Editing a minibinder against a cupin domain-containing protein

The binder covers an exposed strand of a cupin domain-containing protein from an unclassified Roseovarius, together with neighbouring loops and the C-terminal tail. This surface offers backbone groups for strand pairing, several leucines and a tyrosine, and a border of arginine, lysine and serine.

Target sequence: MPADERPCVVRAGRRRKLSYSGLTSTDYMGFEDHLLSASLDGQLALGMSTYQPGGNSGDELYTHTGEEAGLVIKGQIDLHLDGKVFRLGTGDSFSFAANLPHRYSNPGDSEAQIVWANTPVNLRR

Starting minibinder, 63 residues: SRRLVEVLELDGSGRVVIELPEVILVVEYDPSLRRRVIRIEGYEIVIEYDPDSGKTYAYVYKL

Backbone model:
């Protein structure tokens, strides 16, 4: 789709859920993704992940091409990255080469949220 | 009864991203199988090799 014809706004009540056929109930707990970008036709995906207490993006580390960056907008998140664990609070940000193995978990007792961006567009788990 | 809403030609990578009005499905499949049915989010995804064209298609049905 030509860039001047792509949708450009997503209202908060109309975000599309990202659903992954490769995840099983044993692979994730208390985790939900929504796409914030208006389309997948560009070079950047913006998303929001919500983690219930003890929730995670899966037990296995994953990789993808490009870069991932983000911001913790609510609660606490453990970023597991390349063999290290970074405990992040609200307002903390991160960026990394996405070919480094990574995953996220909520170590806290309340809901956590991050906003993240990937370039190029990758919807991997 | 189910309703066909989309047909996609697959590239054999084992992953297809299906954009629907309220959900985006990231569907993984085994490209060596001639036919597979995946049910997710109230959709049924039939992935099938067509020997006439030599291509694999995803048929997306709303349940």
């Amino acid at each position: 789709m030509p860039a001047d014809e792509r949708p450009c706004v997503v209202r908060a009540g109309r975000r599309r859920k990202l659903s992954y056929s490769g995840l099983t109930s044993t692979d994730y707990m208390g985790f939900e993704d929504h796409l914030l970008s208006a389309s997948l036709d560009g070079q950047l995906a913006l998303g929001m992940s919500t983690y219930q207490p003890g929730g995670n993006s899966g037990d296995e580390l994953y990789t993808h091409t490009g870069e991932e960056a983000g911001l913790v907008i609510k609660g606490q998140i453990d970023l597991h990255l390349d063999g290290k664990v970074f405990r992040l609070g609200t307002g903390d940000s991160f960026s990394f080469a996405a070919n480094l193995p990574h995953r996220y978990s909520n170590p806290g007792d309340s809901e956590a949220q991050i906003v993240w961006a990937n370039t190029p567009v990758n919807l991997r788990r | 009864s189910r309703r066909l809403v989309e047909v996609l030609e697959l590239d054999g990578s084992g992953r297809v991203v299906i954009e629907l009005p309220e959900v985006i499905l990231v569907v993984e499949y085994d490209p060596s199988l001639r036919r597979r049915v995946i049910r997710i989010e109230g959709y049924e995804i039939v992935i099938e090799y067509d020997p006439d064209s030599g291509k694999t298609y995803a048929y997306v049905y709303k349940l």

All structures and outcomes here are predictions from a model, and none has been checked by experiment.

At the start, the binder's third strand runs along the target, with I24 and V26 making backbone hydrogen bonds to target K17, S19 and S21. Binder E19 and E41 form salt bridges with target R16 and K17, respectively. Each candidate is made from the best design so far, called the template, and compared with it.

Carrying E19P/I24R, the binder is predicted to interact far more weakly than the template. In the template, E19 pairs with target R16, and I24 lies against target R16, L18, L35 and L40. The candidate has no reliable bound position, so its contacts cannot be read. Proline removes a charge and a backbone NH from the second strand, while arginine brings charge to a leucine patch. Either could be responsible.

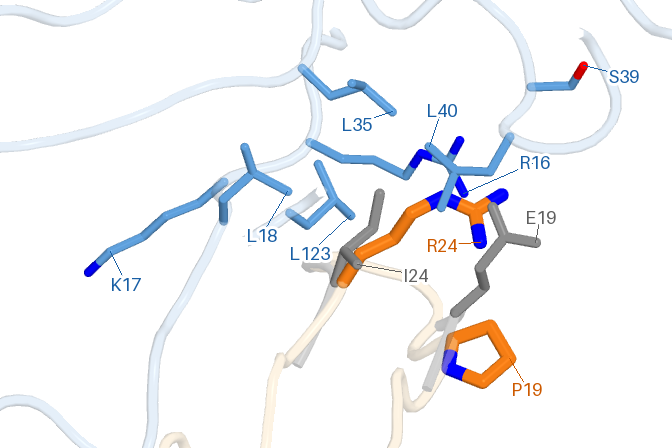
E19P/I24R laid onto the template's pose near target R16, L18, L35 and L40, with old side chains gray, new ones orange and target residues blue. Throughout, dashed lines are the polar contacts of just the one model drawn; only those that persist from model to model count as bonds in the text.

Assessed with E22K, the binder underperforms the template in the model. This loop position only grazes target R16 and K17 with either side chain, and contacts around target S19 and S21 rearrange. Placing a positive charge near two basic residues plausibly adds repulsion, even without close contact.

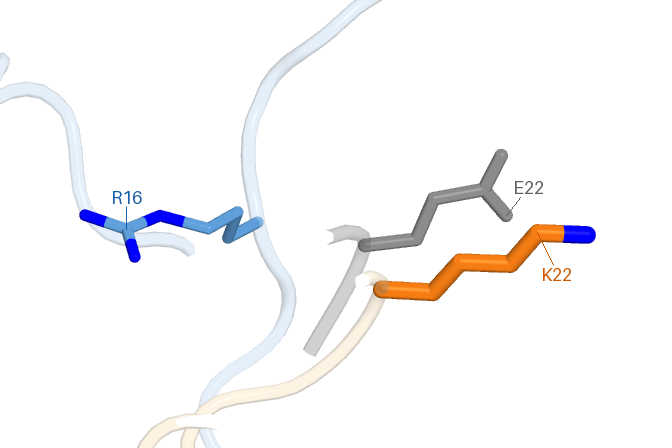
E22K beside target R16.

In mutant R15P/E22P, predicted target binding is greatly diminished. The template's R15 rests against target R124, and its E22 sits at the fringe of the interface, but the model cannot place the candidate with confidence. The prolines may distort the second strand, the following loop or both.

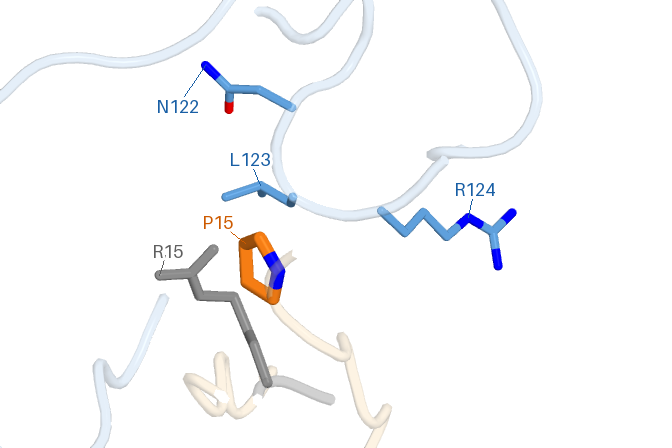
R15P with target N122, L123 and R124.

With E19D/V26I, the binder forms a stronger predicted interaction than the template. D19 keeps the salt bridge to target R16 and adds contact with target L40, while the backbone of binder L20 gains a hydrogen bond to that same arginine. I26 retains valine's strand pairing and its contacts with target Y20 and L123, and with one more carbon it also reaches target L18. Both edits plausibly tighten the fit, though their shares cannot be separated. This candidate becomes the template.

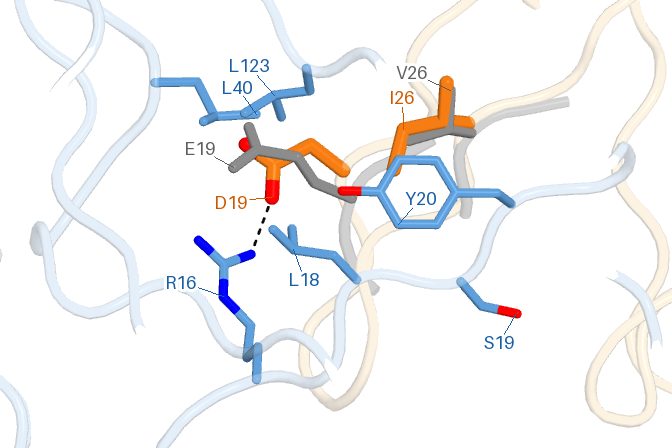
E19D/V26I among target R16, L18, Y20, L40 and L123.

Assessing I26M/E41G gives a binder that is predicted to underperform the template. M26 keeps the strand pairing but exchanges contact with target L18 for contact with S19. Glycine at loop position 41 gives up the salt bridge to target K17 and the hydrogen bond to target S19. The cost could come from lost packing, lost polar contacts or both.

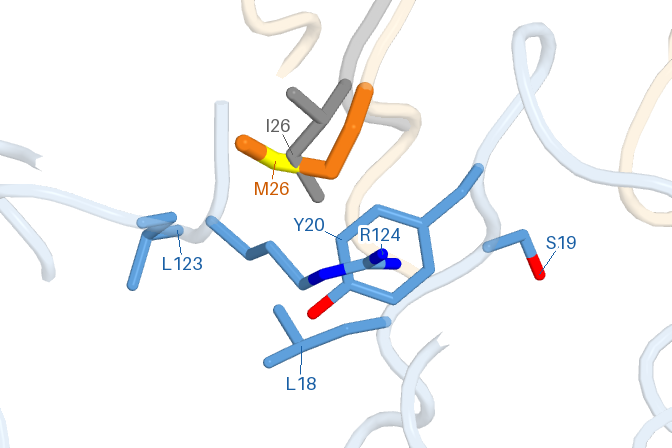
I26M near target L18, S19, Y20 and L123.

For mutant I26M alone, computed binding is diminished. Methionine again touches target S19, Y20 and L123 but misses L18, and a new hydrogen bond from binder R15 to the backbone of target R125 does not compensate. This edit therefore costs something even with E41 intact. Branched isoleucine probably suits the strand and fills this space better than a flexible, unbranched chain.

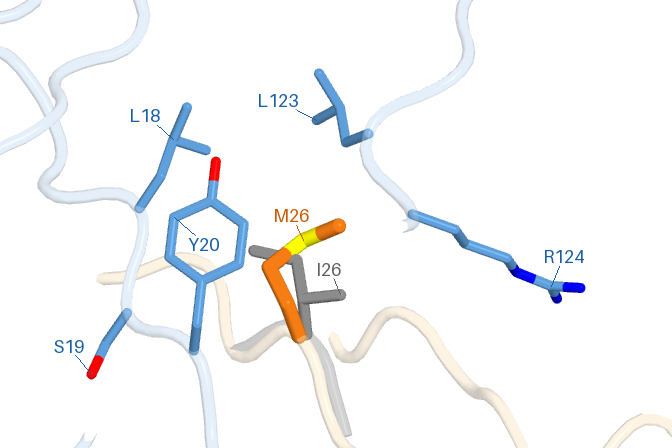
I26M with target L18, Y20, L123 and R124.

Carrying I40M, the binder is expected to engage the target more strongly than the template does. On the fourth strand, isoleucine touches target S19 and S21, and methionine keeps both while reaching target Y20. Binder E41 also gains packing against target K17. Here a longer, flexible side chain seems useful because it extends to the tyrosine. I40M is carried forward.

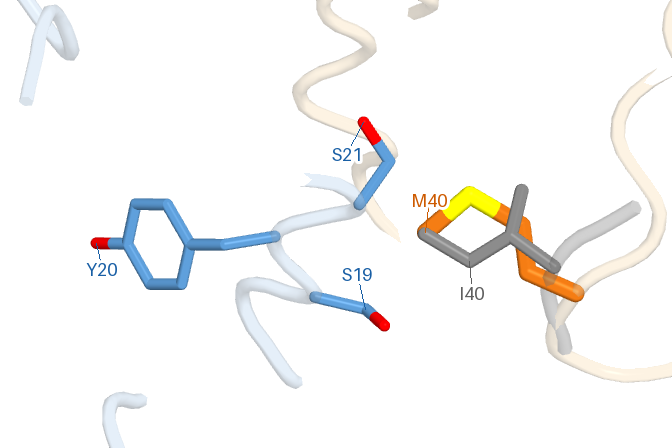
I40M beside target S19, Y20 and S21.

Assessed with V23I/I24V, the binder performs about like the template in the model. Position 23 leans on target K17 either way. V24 preserves the backbone hydrogen bonds and contacts with target R16, L18 and L40, but no longer reaches L35, and binder R15 loses its hydrogen bond to target L123. A smaller hydrophobic residue appears tolerable at 24, at least alongside I23. The template is unchanged.

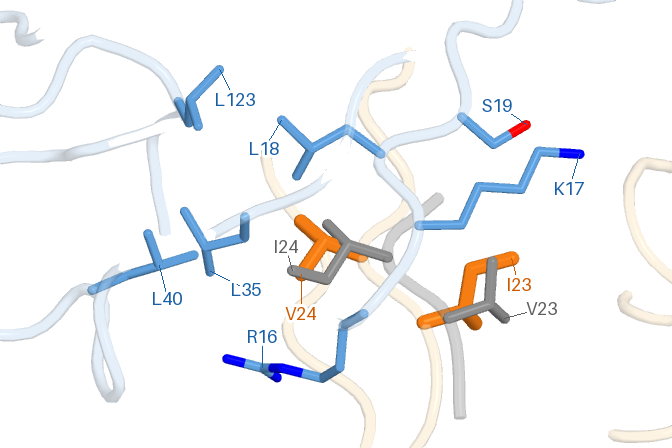
V23I/I24V among target K17, L18, L35 and L40.

In mutant R15P/D19E, modelled binding falls sharply. R15 lies against target L123 and R124 and hydrogen-bonds to the L123 backbone, whereas proline keeps only the R124 contact. E19 retains the salt bridge to target R16, but binder L20 loses its bond to that residue, and binder M40 comes away from target S19 and Y20. The interface seems to shift well beyond the edited sites, and neither edit can be blamed alone.

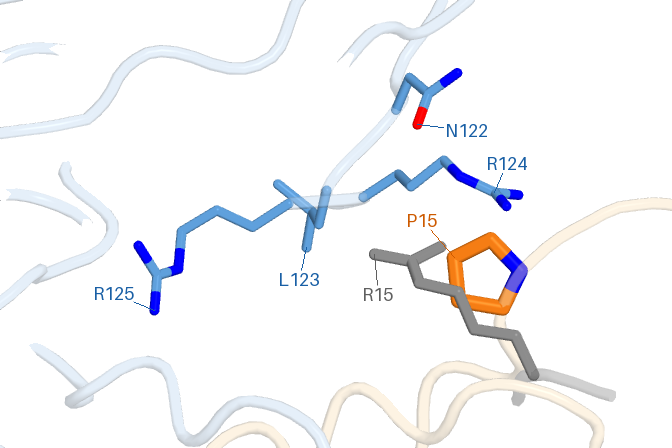
R15P beside target N122, L123, R124 and R125.

With I24R/I26R, the predicted interaction is far weaker than the template's. The two isoleucines cover target L18, Y20, L35 and L40 and provide the strand pairing. With arginines there, no dependable complex emerges. Two long, positive side chains are probably hard to bury on a hydrophobic patch whose border is already basic.

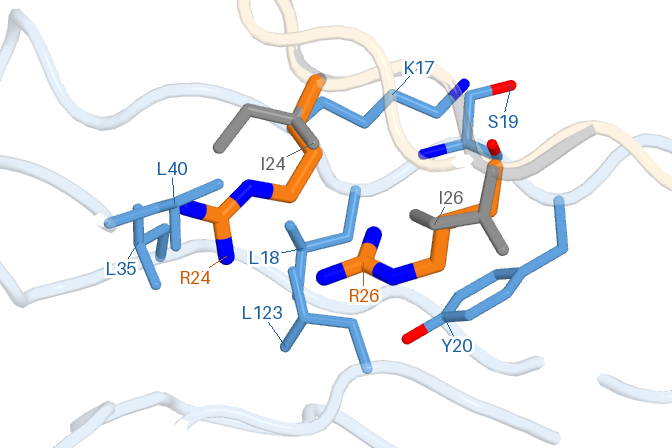
I24R/I26R laid onto the template's pose near target L18, Y20, L35 and L40.

Assessing I26R/I38V gives a binder predicted to do worse than the template. R26 keeps the backbone pairing and reaches target L123 and R125, hydrogen-bonding to the latter's backbone, but loses target L18. Binder R15 also loses its bond to target L123. Position 38 hardly meets target S21 before or after, so the arginine is the likelier cause, though it is not isolated.

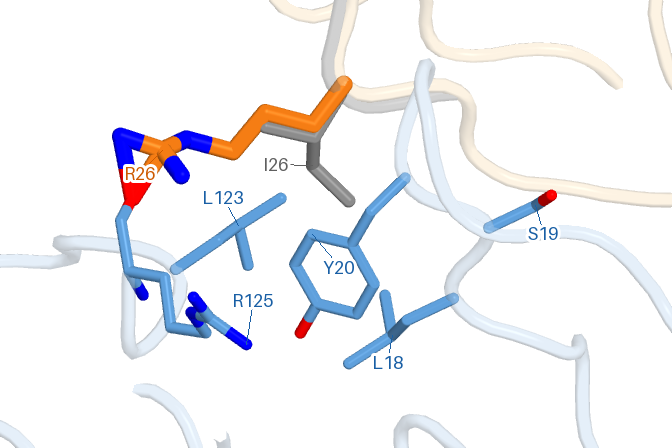
I26R among target L18, Y20, L123 and R125.

For mutant R15E/I24D, predicted binding is much diminished. The template uses R15 to hold the target's tail and I24 to cover the leucine patch, and the candidate settles into no trustworthy arrangement. Glutamate might seem a good partner for target R124, but any such benefit could be overwhelmed by burying aspartate among leucines.

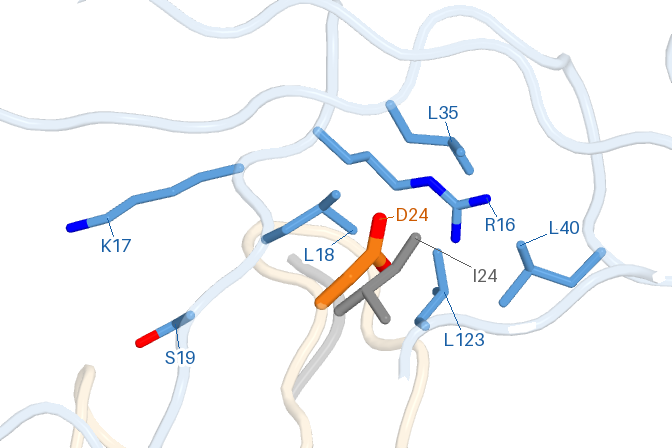
I24D laid onto the template's pose near target R16, L18, L35 and L40.

Carrying only I24R, the binder again has a far weaker computed interaction than the template. Isoleucine's contacts with target L18, L35 and L40 give way to a complex too uncertain to interpret. This single edit is enough for a large loss, which supports the inference that position 24 needs a nonpolar side chain.

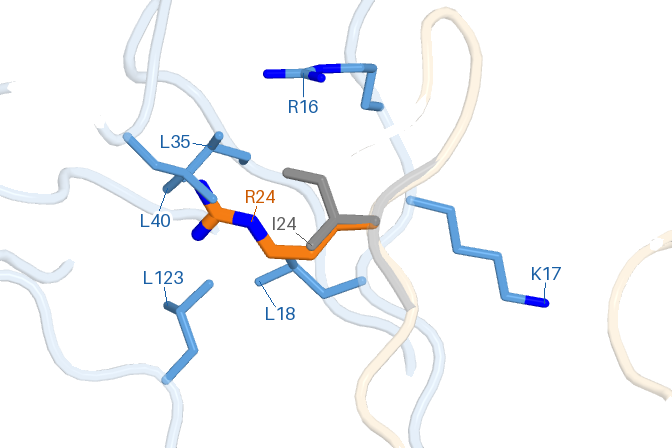
I24R laid onto the template's pose beside target L18, L35 and L40.

Assessed with E22D/L33E, the binder outperforms the template in the model. Both positions are in loops. D22, like glutamate before it, only brushes target R16 and K17, and position 33 has no lasting contact in either form. The contacts do not explain the gain, although extra negative charge may suit this basic surface. Both edits enter the template.

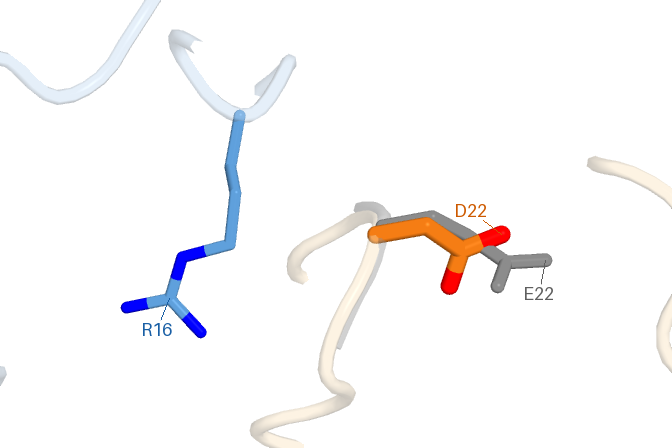
E22D near target R16.

In mutant P21D/E41Q, expected binding is diminished. Q41 keeps the hydrogen bond and packing with target S19 but loses both the salt bridge and the packing with target K17. Binder position 21 remains peripheral. The missing charge pair is a reasonable explanation, though removing proline may also loosen the loop.

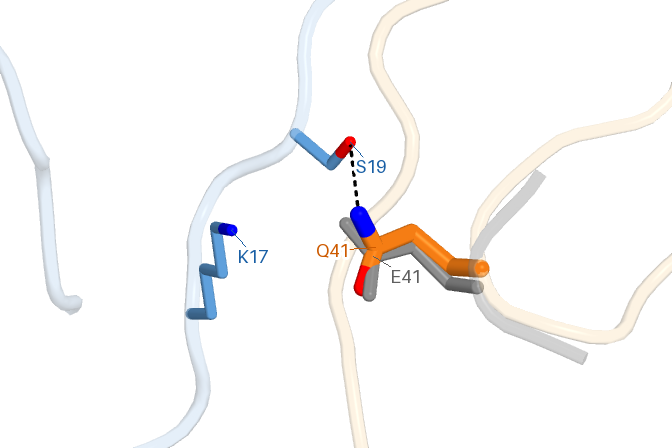
E41Q with target K17 and S19.

With D19E/E28M, the modelled interaction is weaker than the template's. E19 still pairs with target R16 and touches target L40, but its longer side chain brings negative charge close to target D41. Position 28 bonds to target S21 through its backbone with either residue. Repulsion at 19 may account for the decline, although a cost from E28M cannot be excluded.

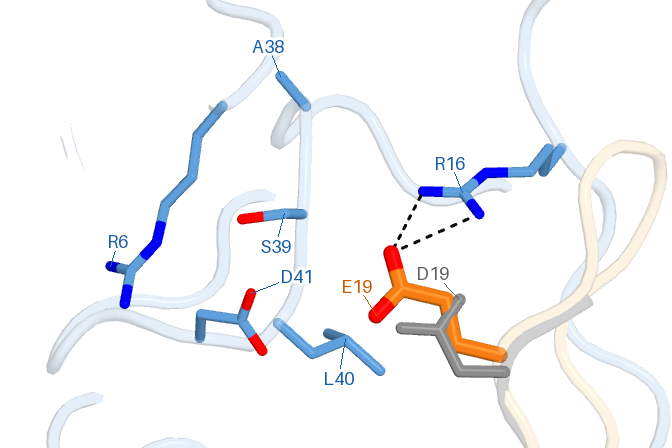
D19E among target R16, L40 and D41.

Assessing D19N/I26K gives a binder predicted to fall far short of the template. N19 replaces the salt bridge to target R16 with a hydrogen bond. K26 loses target L18 and bonds to the backbone of target L123, while binder R15 loses its own bond there. Giving up a charge pair and hydrophobic packing together may explain the size of the drop.

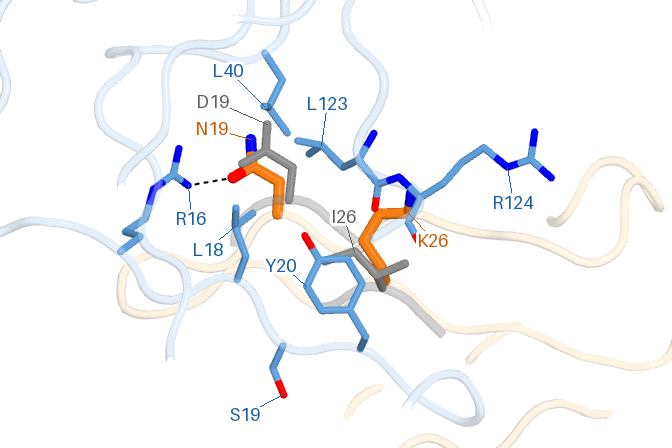
D19N/I26K near target R16, L18, Y20 and L123.

For mutant L20D, computed binding is reduced. This second-strand residue hydrogen-bonds to target R16 through its backbone, and aspartate does the same, so the contacts offer no explanation. Leucine may help support the binder's own fold, and aspartate is generally a poor strand former.

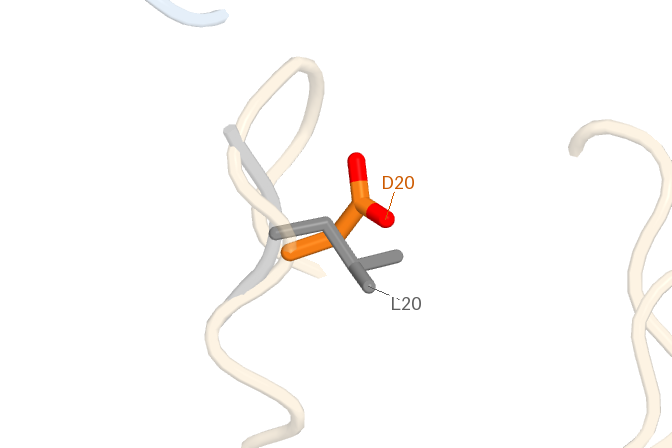
L20D, with no target residue close enough to be drawn.

The best design overall carries E19D/E22D/V26I/L33E/I40M. It is predicted to bind far better than the starting design, and its interface is modelled with confidence.

Final sequence: SRRLVEVLELDGSGRVVIDLPDVILIVEYDPSERRRVIRMEGYEIVIEYDPDSGKTYAYVYKL

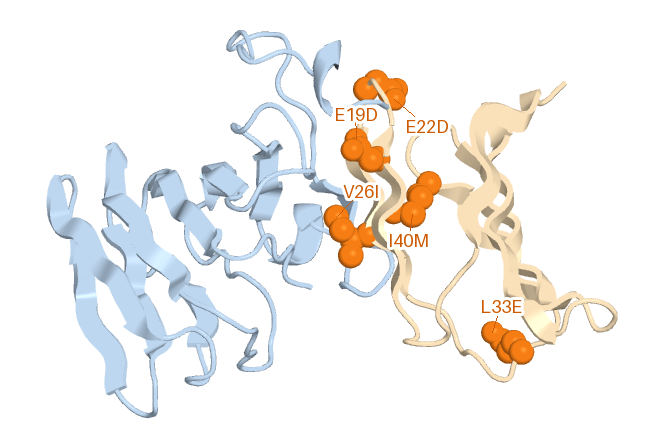
The whole final complex, with the target pale blue, the binder pale orange and side chains that differ from the start as orange spheres.

The predictions favor a binder strand that pairs with the backbone of target K17, S19 and S21 and presents branched hydrophobic side chains at positions 24 and 26. Isoleucine at 24 covers target L18, L35 and L40, with valine tolerated in the one pairing tried. At 26, isoleucine is the only residue tried that reaches target L18. On the neighbouring strand, methionine is preferred at binder position 40, where it extends to target Y20.

Around this core, the predictions favor acids facing the target's basic residues: a short aspartate at 19 for target R16 and glutamate at 41 for target K17. The best design also keeps R15, which hydrogen-bonds to the backbone of the target's tail, and has acidic loop residues at 22 and 33. These preferences rest mostly on combined edits and are less certain. The changes to avoid are charged residues at binder positions 24 and 26, methionine at 26, lysine at 22, aspartate at 20 and, probably, proline within the second strand.